Interviewer: A phenylalanine sits in a loop of our target, a thioredoxin-dependent peroxiredoxin from Halobacteria, and a nanobody is modelled around it.

The target sequence is: MTMGETIPDFTLTGAKGTEIREFTLSSVAGDRPALLVFYIYDYSPVCETQICEINDSEWLMFNDDVTVLGISTDGPYSHRQFIADEDITYPLLSDGDLTVYEACGMTEDGADGAPEPKRGLVIVDGSRTVRYRWQPDDNWDAWDTAKMRETYDVLAALSSA

The starting nanobody is: QVQLVESGGGLVQAGDSLRLSCAASGLTLSTYLLGWFRQAPGREREFVASITIKGTPKYGTDSVKGRFAISRDNAKNTMYLQMNSLKPEDTAVYYCAAKDVLYSSDNKVYWGQGTQVTVSS

Computed backbone of the complex, before any changes:
Amino acid sequence: MTMGETIPDFTLTGAKGTEIREFTLSSVAGDRPALLVFYIYDYSPVCETQICEINDSEWLMFNDDVTVLGISTDGPYSHRQFIADEDITYPLLSDGDLTVYEACGMTEDGADGAPEPKRGLVIVDGSRTVRYRWQPDDNWDAWDTAKMRETYDVLAALSSA
Amino acid sequence: QVQLVESGGGLVQAGDSLRLSCAASGLTLSTYLLGWFRQAPGREREFVASITIKGTPKYGTDSVKGRFAISRDNAKNTMYLQMNSLKPEDTAVYYCAAKDVLYSSDNKVYWGQGTQVTVSS
Repeated sequence: MTMGETIPDFTLTGAKGTEIREFTLSSVAGDRPALLVFYIYDYSPVCETQICEINDSEWLMFNDDVTVLGISTDGPYSHRQFIADEDITYPLLSDGDLTVYEACGMTEDGADGAPEPKRGLVIVDGSRTVRYRWQPDDNWDAWDTAKMRETYDVLAALSSA
Repeated sequence: QVQLVESGGGLVQAGDSLRLSCAASGLTLSTYLLGWFRQAPGREREFVASITIKGTPKYGTDSVKGRFAISRDNAKNTMYLQMNSLKPEDTAVYYCAAKDVLYSSDNKVYWGQGTQVTVSS
């Protein structure tokens, strides 16, 4: 998956607030840009920091011209408890079989040749065309706060278009 | 039909205090993330303060910290912004906002129509 490519639509089970249900990207985002937040585990310190800093972005959270979705390997009951514990305000989706990770270029080959999930960010526009991607060198590298400004700049440009 | 209505704005002198209110109808604020934003002429809308369902407040830039206090009164279905030590740079239209974080499947945010605050030097 590279910049300028189109990702397929997808449906995943996830949690928002106290509800567990299915989320379809095209239905949730419509014609709006979407920030896809790929992480590994709800409660790992690095992933928790990433998810919580995005949740602390008032510009994103109070912006109905942008959709934010978290995606991890956890099941939806883990997501529901994590949302409750950290006051997360956006949906967290479950992709345990890595189908959406792979469609977005968020996998790498593991030591045994099986795909492994990668942490990162993807922004797609209203046509699901990739306009931004970022991954840390190592999944467990500390969250880089500069990414908040980078994502703001991209999303603001796409929302004003 | 959902409606948020701000009140309490007006013209005041630098150093004065004001208390803004945001009254809701058509929704129960207790299940919403609530916020105050402001917009001065020719500028982008700016975050002022928010308060979670659990009552945890958060404030925008250093210029508002220690001067403004957000609160919610779920029994009155109303949110407040206490603004102290007002400065001319606080002059703006102030908007309340509400986002359903428990039940809605979309990212809908409800906005009020705004109340003008003008601080003269």

How should I read the results?

Designer: The structures and all effects on binding are computed estimates, not measurements. Numbering runs sequentially along each chain, without an antibody scheme. Each trial is compared with the parent sequence, the best design so far.

Interviewer: In CDR3, the binder's V109 packs against that phenylalanine, F62, and the target's D64. Tell me plainly whether V109→F helps or harms.

Designer: It harms predicted binding greatly, leaving no reliable pose. A second ring may be too bulky beside F62.

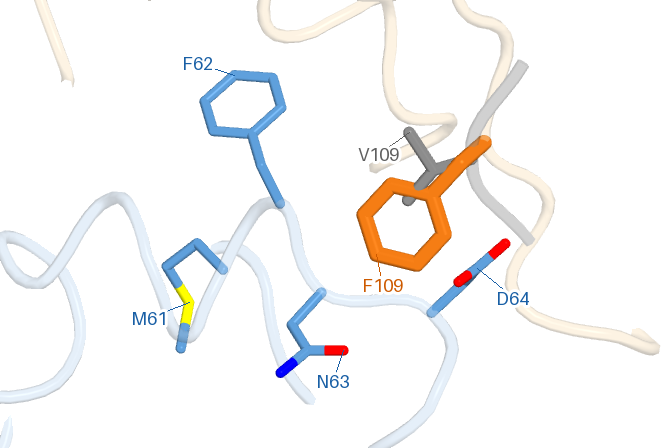
V109→F near target M61, F62, N63 and D64, with the old side chain gray, the new one orange and target residues blue, as in all close-ups. Throughout, dashed lines are the polar contacts of just the one model drawn; the discussion ignores those that don't recur across predictions.

Interviewer: The binder's K58, in CDR2, forms a salt bridge with target D56, while A97 in CDR3 touches F62. How would K58→F + A97→G fare?

Designer: Likely far worse than the parent sequence, with no dependable complex. A charge and a packing methyl group vanish together, so either could matter.

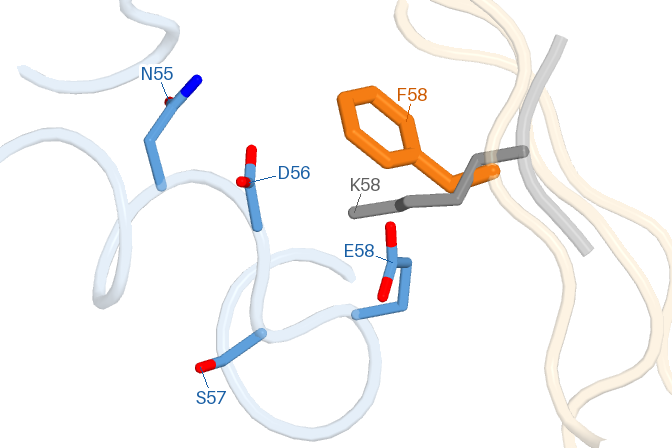
K58→F beside target N55, D56, S57 and E58.

Interviewer: How does V109→H alter the valine's fit against target F62 and D64?

Designer: The predicted interaction is greatly diminished, and the binder's placement becomes uncertain. Histidine is more polar than phenylalanine but still a ring, so shape may be the shared problem.

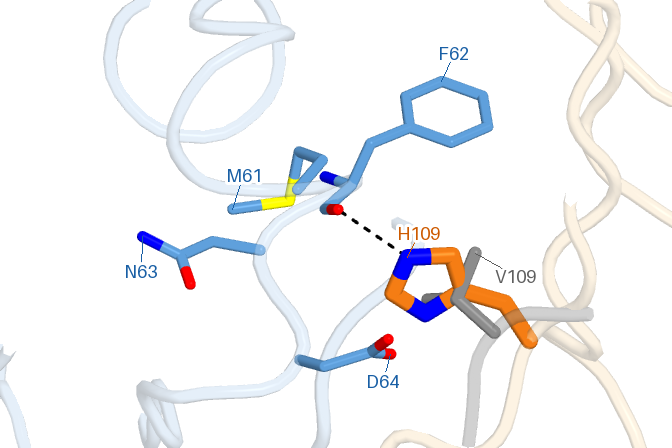
V109→H with target residues M61 through D64.

Interviewer: The binder's G35, in CDR1, grazes F62, and K99 in CDR3 hydrogen-bonds to the backbone of target M61. Say we introduce G35→W + K99→N. Gain, loss or no real change?

Designer: A large predicted loss, without a convincing pose. Tryptophan might crowd F62, or asparagine might fall short of M61; this trial cannot separate them.

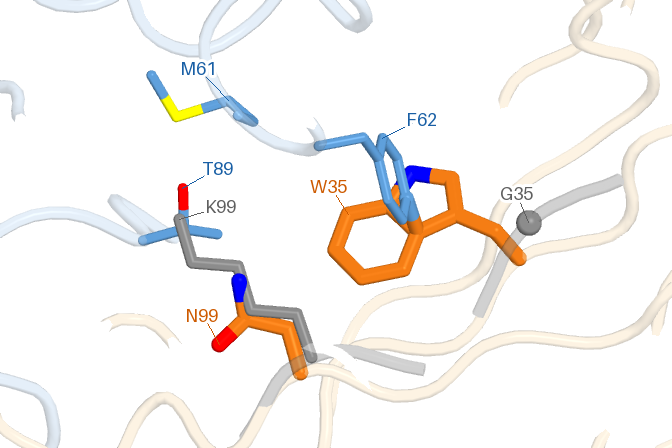
G35→W + K99→N near target M61, F62 and T89.

Interviewer: S50 in CDR2 also rests against F62. Would S50→Y be a step backward?

Designer: Yes, predicted binding worsens. The tyrosine packs against target E58 and F62, and the binder's K58 adds packing with target D56. Those extra contacts don't explain the decline, though space may be tight.

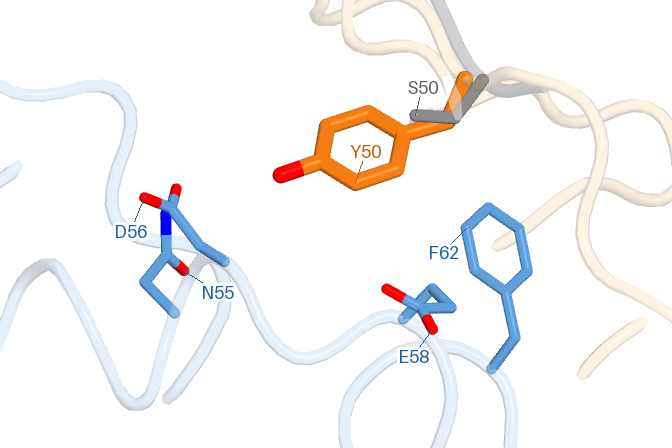
S50→Y among target N55, D56, E58 and F62.

Interviewer: Is S50→T, at that same F62 contact, predicted to bind less well than the parent sequence?

Designer: Yes, weaker binding is predicted. Threonine packs against target E58 and loses F62. Both replacements are larger than serine, which suggests that even an added methyl disturbs the fit.

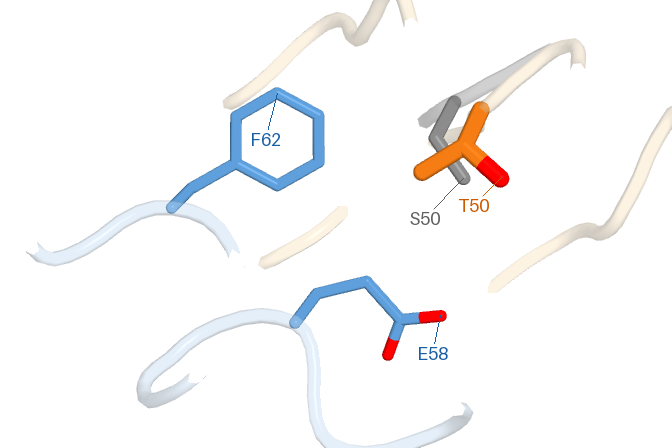
S50→T beside target E58 and F62.

Interviewer: Does V109→K help or harm where valine meets target F62 and D64?

Designer: It does great harm in the prediction, which finds no trustworthy pose. Lysine could in principle pair with D64, but the site seems to prefer a compact, nonpolar side chain.

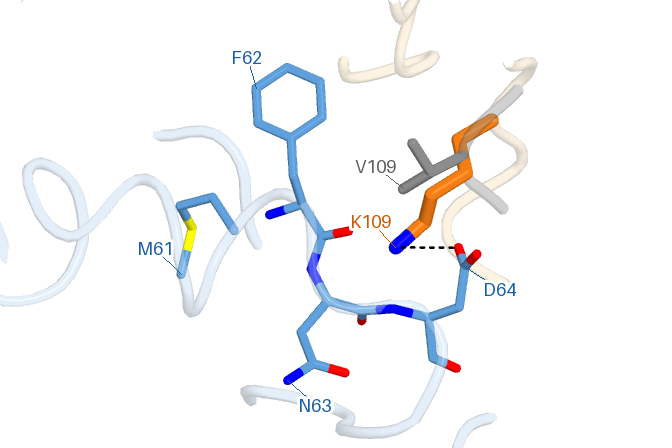
V109→K facing target M61, F62, N63 and D64.

Interviewer: Were the binder to carry K58→F alone, replacing the lysine paired with target D56, how would it fare?

Designer: Likely far worse, with no settled pose. This substitution suffices for a large loss without A97→G, probably because phenylalanine offers no charge to a stretch containing the acidic D56 and E58.

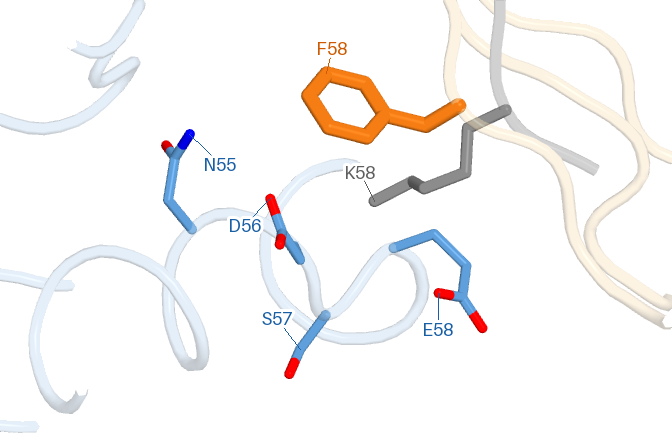
K58→F on its own, near target residues N55 through E58.

Interviewer: L33 in CDR1 packs against F62. What does L33→I do to the interaction?

Designer: It is predicted to weaken. Isoleucine keeps F62 and also reaches target T89, so the contacts give no clear reason. Branching nearer the backbone may fit less comfortably.

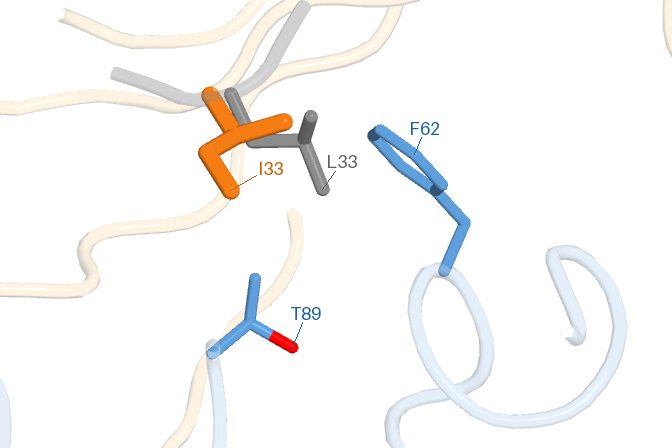
L33→I next to target F62 and T89.

Interviewer: Say we put K99→Y where lysine bonds to the target's M61 backbone. Gain or loss?

Designer: A large computed loss, and no credible complex. A backbone carbonyl suits a long, flexible, positively charged donor, which a rigid tyrosine probably cannot imitate.

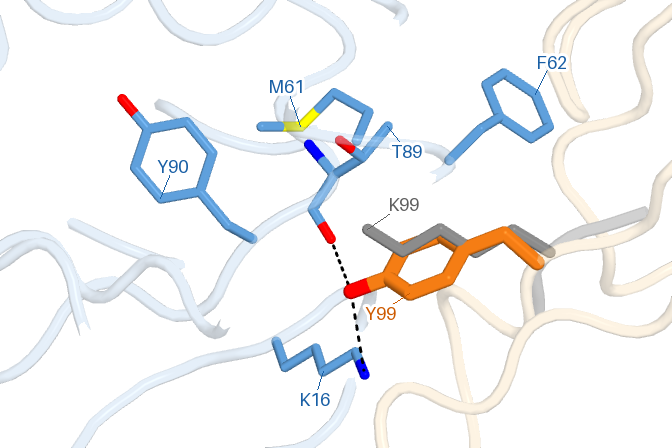
K99→Y amid target K16, M61, F62, T89 and Y90.

Interviewer: The binder's G35 only brushes F62, and L102 in CDR3 lies against target G17. Would G35→I + L102→A be a step backward?

Designer: Yes, a long one in the prediction, with the pose unresolved. Crowding at 35 and lost packing at 102 are both plausible. Neither replacement of G35 comes alone, so its role stays uncertain.

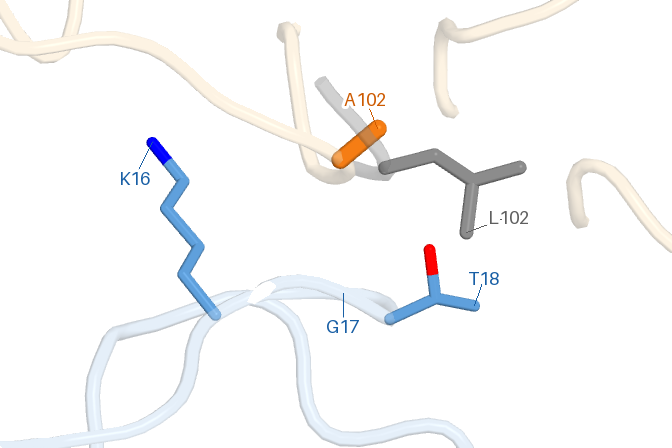
L102→A beside target K16, G17 and T18.

Interviewer: The binder's N107, in CDR3, packs against target D64 and hydrogen-bonds to the V66 backbone, while K58 pairs with target D56. Would you expect K58→Y + N107→I to bind less well?

Designer: Yes, much weaker binding is predicted, and no firm pose emerges. Tyrosine lacks lysine's charge, and isoleucine's side chain cannot hydrogen-bond. Given K58→F, the change at 58 might be enough, so N107→I is hard to judge.

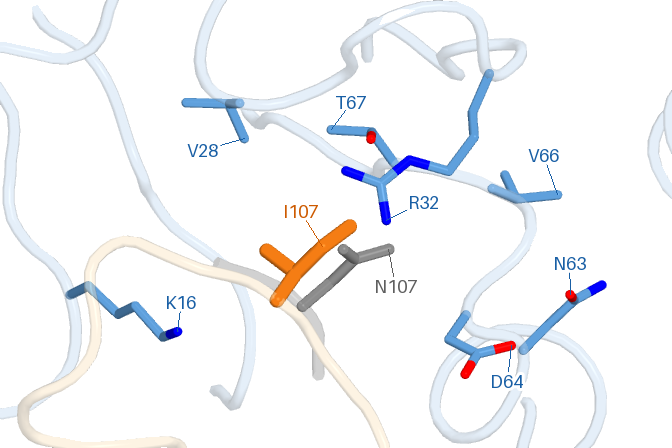
N107→I near target K16, R32, D64 and V66.

Interviewer: In CDR3, K99 bonds to the target's M61 backbone, and S105 just skims target R21 and V28. Does K99→R + S105→D help or harm?

Designer: It helps predicted binding greatly, and this becomes the parent sequence. R99 keeps the M61 bond, packs against that residue, and hydrogen-bonds to target T89 at both backbone and side chain, despite lying near the like-charged target K16. D105 forms a salt bridge with R21 and packs against V28. Arginine's broader bonding group and the new charge pair could each contribute, but neither substitution is tried alone.

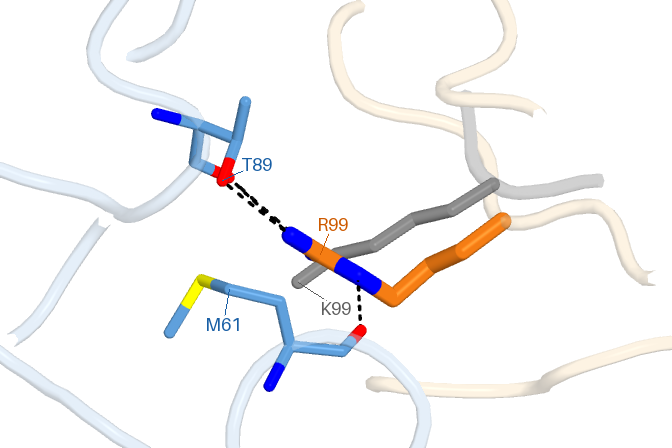
K99→R with target M61 and T89.

Interviewer: In this parent sequence, K108 in CDR3 forms a salt bridge with target D64. How would K108→Y fare?

Designer: Likely far worse, with no reliable placement. Tyrosine may suit this acidic neighborhood poorly, or it may disturb the shape of CDR3.

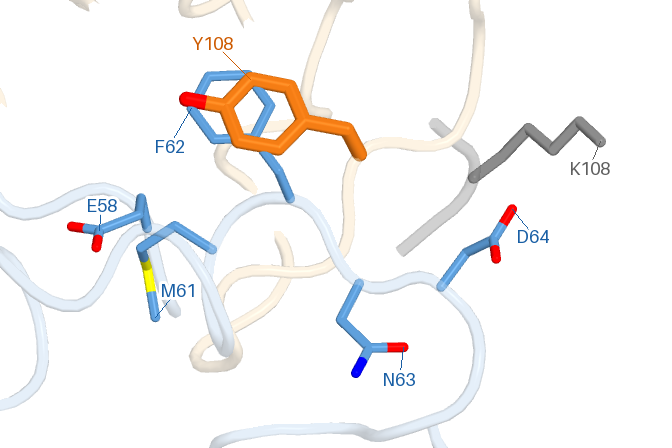
K108→Y laid onto the earlier design's pose, near target E58, F62 and D64.

Interviewer: The binder's L102 now packs against target G17 and T18. How does L102→I alter the interaction?

Designer: The predicted interaction is enhanced, so I102 joins R99 and D105 in the parent sequence. It packs against target E19, and its backbone hydrogen-bonds to R21. Isoleucine favors extended backbones, which may help seat CDR3 against these strand residues.

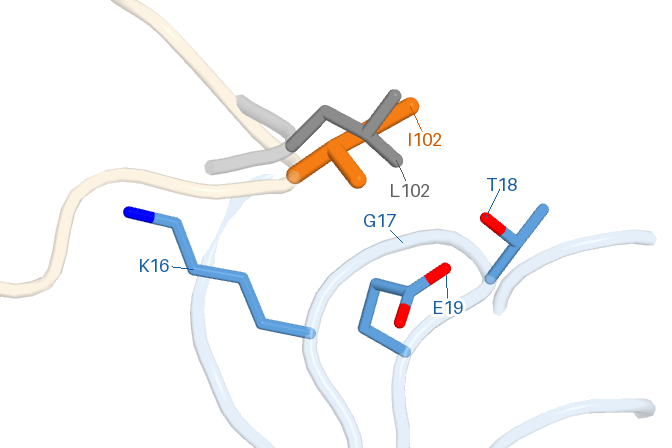
L102→I alongside target K16, G17, T18 and E19.

Interviewer: In CDR1, L33 now contacts target F62 and T89, while L34 hardly reaches F62. Gain or loss with L33→V + L34→F?

Designer: A predicted loss. V33 keeps F62 but gives up T89, F34 remains peripheral, and the binder's T56 loses its hydrogen bond to target D87. Valine branches early, like the isoleucine tried here, but F34 could also be responsible.

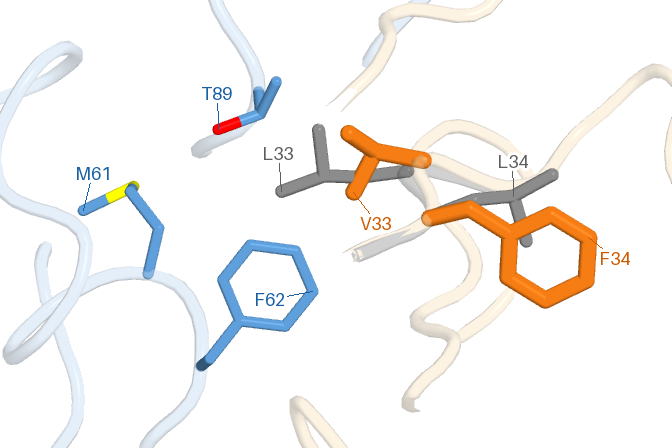
L33→V + L34→F near target M61, F62 and T89.

Interviewer: The binder's K108 makes only glancing contact with target D64 in the current parent sequence. Would K108→Y be a step backward here?

Designer: Yes, predicted binding worsens sharply, again without a dependable pose. A lost salt bridge cannot explain both trials, since this parent lacks it. Loop shape or longer-range attraction may matter, but the contacts leave that open.

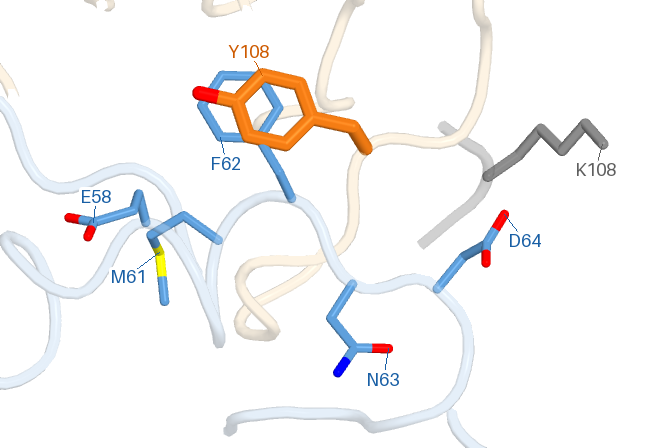
K108→Y superimposed on the earlier design's pose, with target E58 and M61 through D64.

Interviewer: The binder's V109 packs against target F62 and D64, and its backbone now bonds to D64. Is V109→R expected to bind less well than the parent sequence?

Designer: Yes, far weaker binding is predicted. Arginine hydrogen-bonds to the backbones of target M61 and N63 and packs against F62, N63 and D64. However, the backbone bond to D64 disappears, as does the binder's I102 contact with target E19. Every replacement tried here is larger than valine, so bulk may displace CDR3.

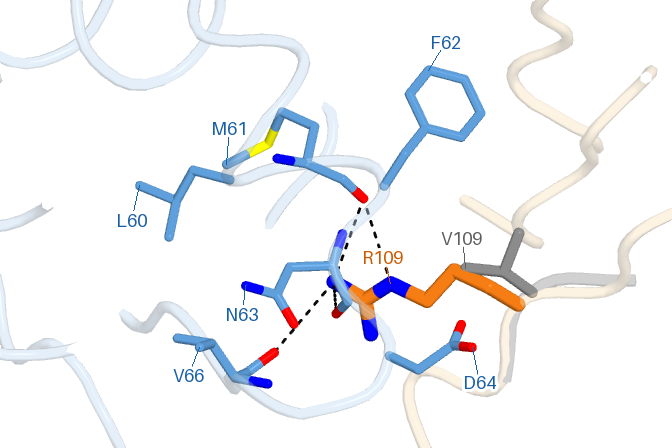
V109→R among target L60, M61, F62, N63, D64 and V66.

Interviewer: Which design comes out best overall?

Designer: The one carrying K99→R + L102→I + S105→D. It has a confidently modelled interface and is predicted to bind far better than the start.

Its sequence is: QVQLVESGGGLVQAGDSLRLSCAASGLTLSTYLLGWFRQAPGREREFVASITIKGTPKYGTDSVKGRFAISRDNAKNTMYLQMNSLKPEDTAVYYCAARDVIYSDDNKVYWGQGTQVTVSS

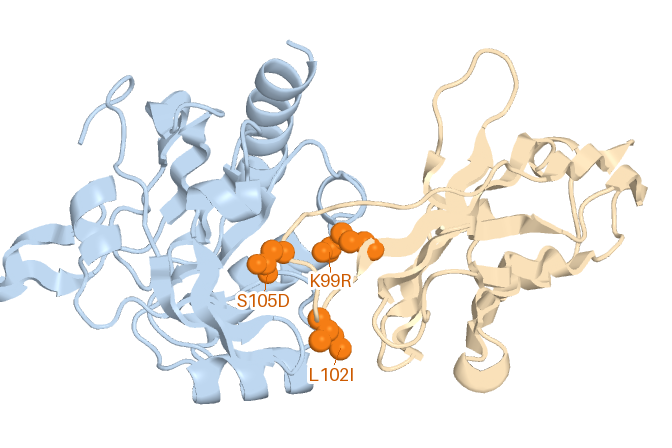
The final complex, with the target pale blue, the binder pale orange and the side chains that differ from the start as orange spheres.

Interviewer: What does this target want from a binder?

Designer: The predictions favor a close-fitting cradle for target F62, formed by the binder's L33, F37, S50, A97 and V109. They prefer leucine at 33, a small serine at 50 and a compact valine at 109.

Around that cradle they favor matched polar partners. The binder's K58 supplies a positive charge for target D56, while T52, K54 and T56 engage target D87. In CDR3, they favor arginine at 99, for target M61 and T89, together with aspartate at 105, for target R21. Isoleucine suits 102, where the loop runs along target K16 to R21 and bonds through its backbone.

They argue against larger side chains at binder positions 50 and 109, aromatic replacements for the lysines at 58, 99 and 108 and, less certainly, bulk at 35. Extra contacts alone do not make a design better in these models, and the favored changes all extend or reseat CDR3's contacts while leaving the residues around F62 in place.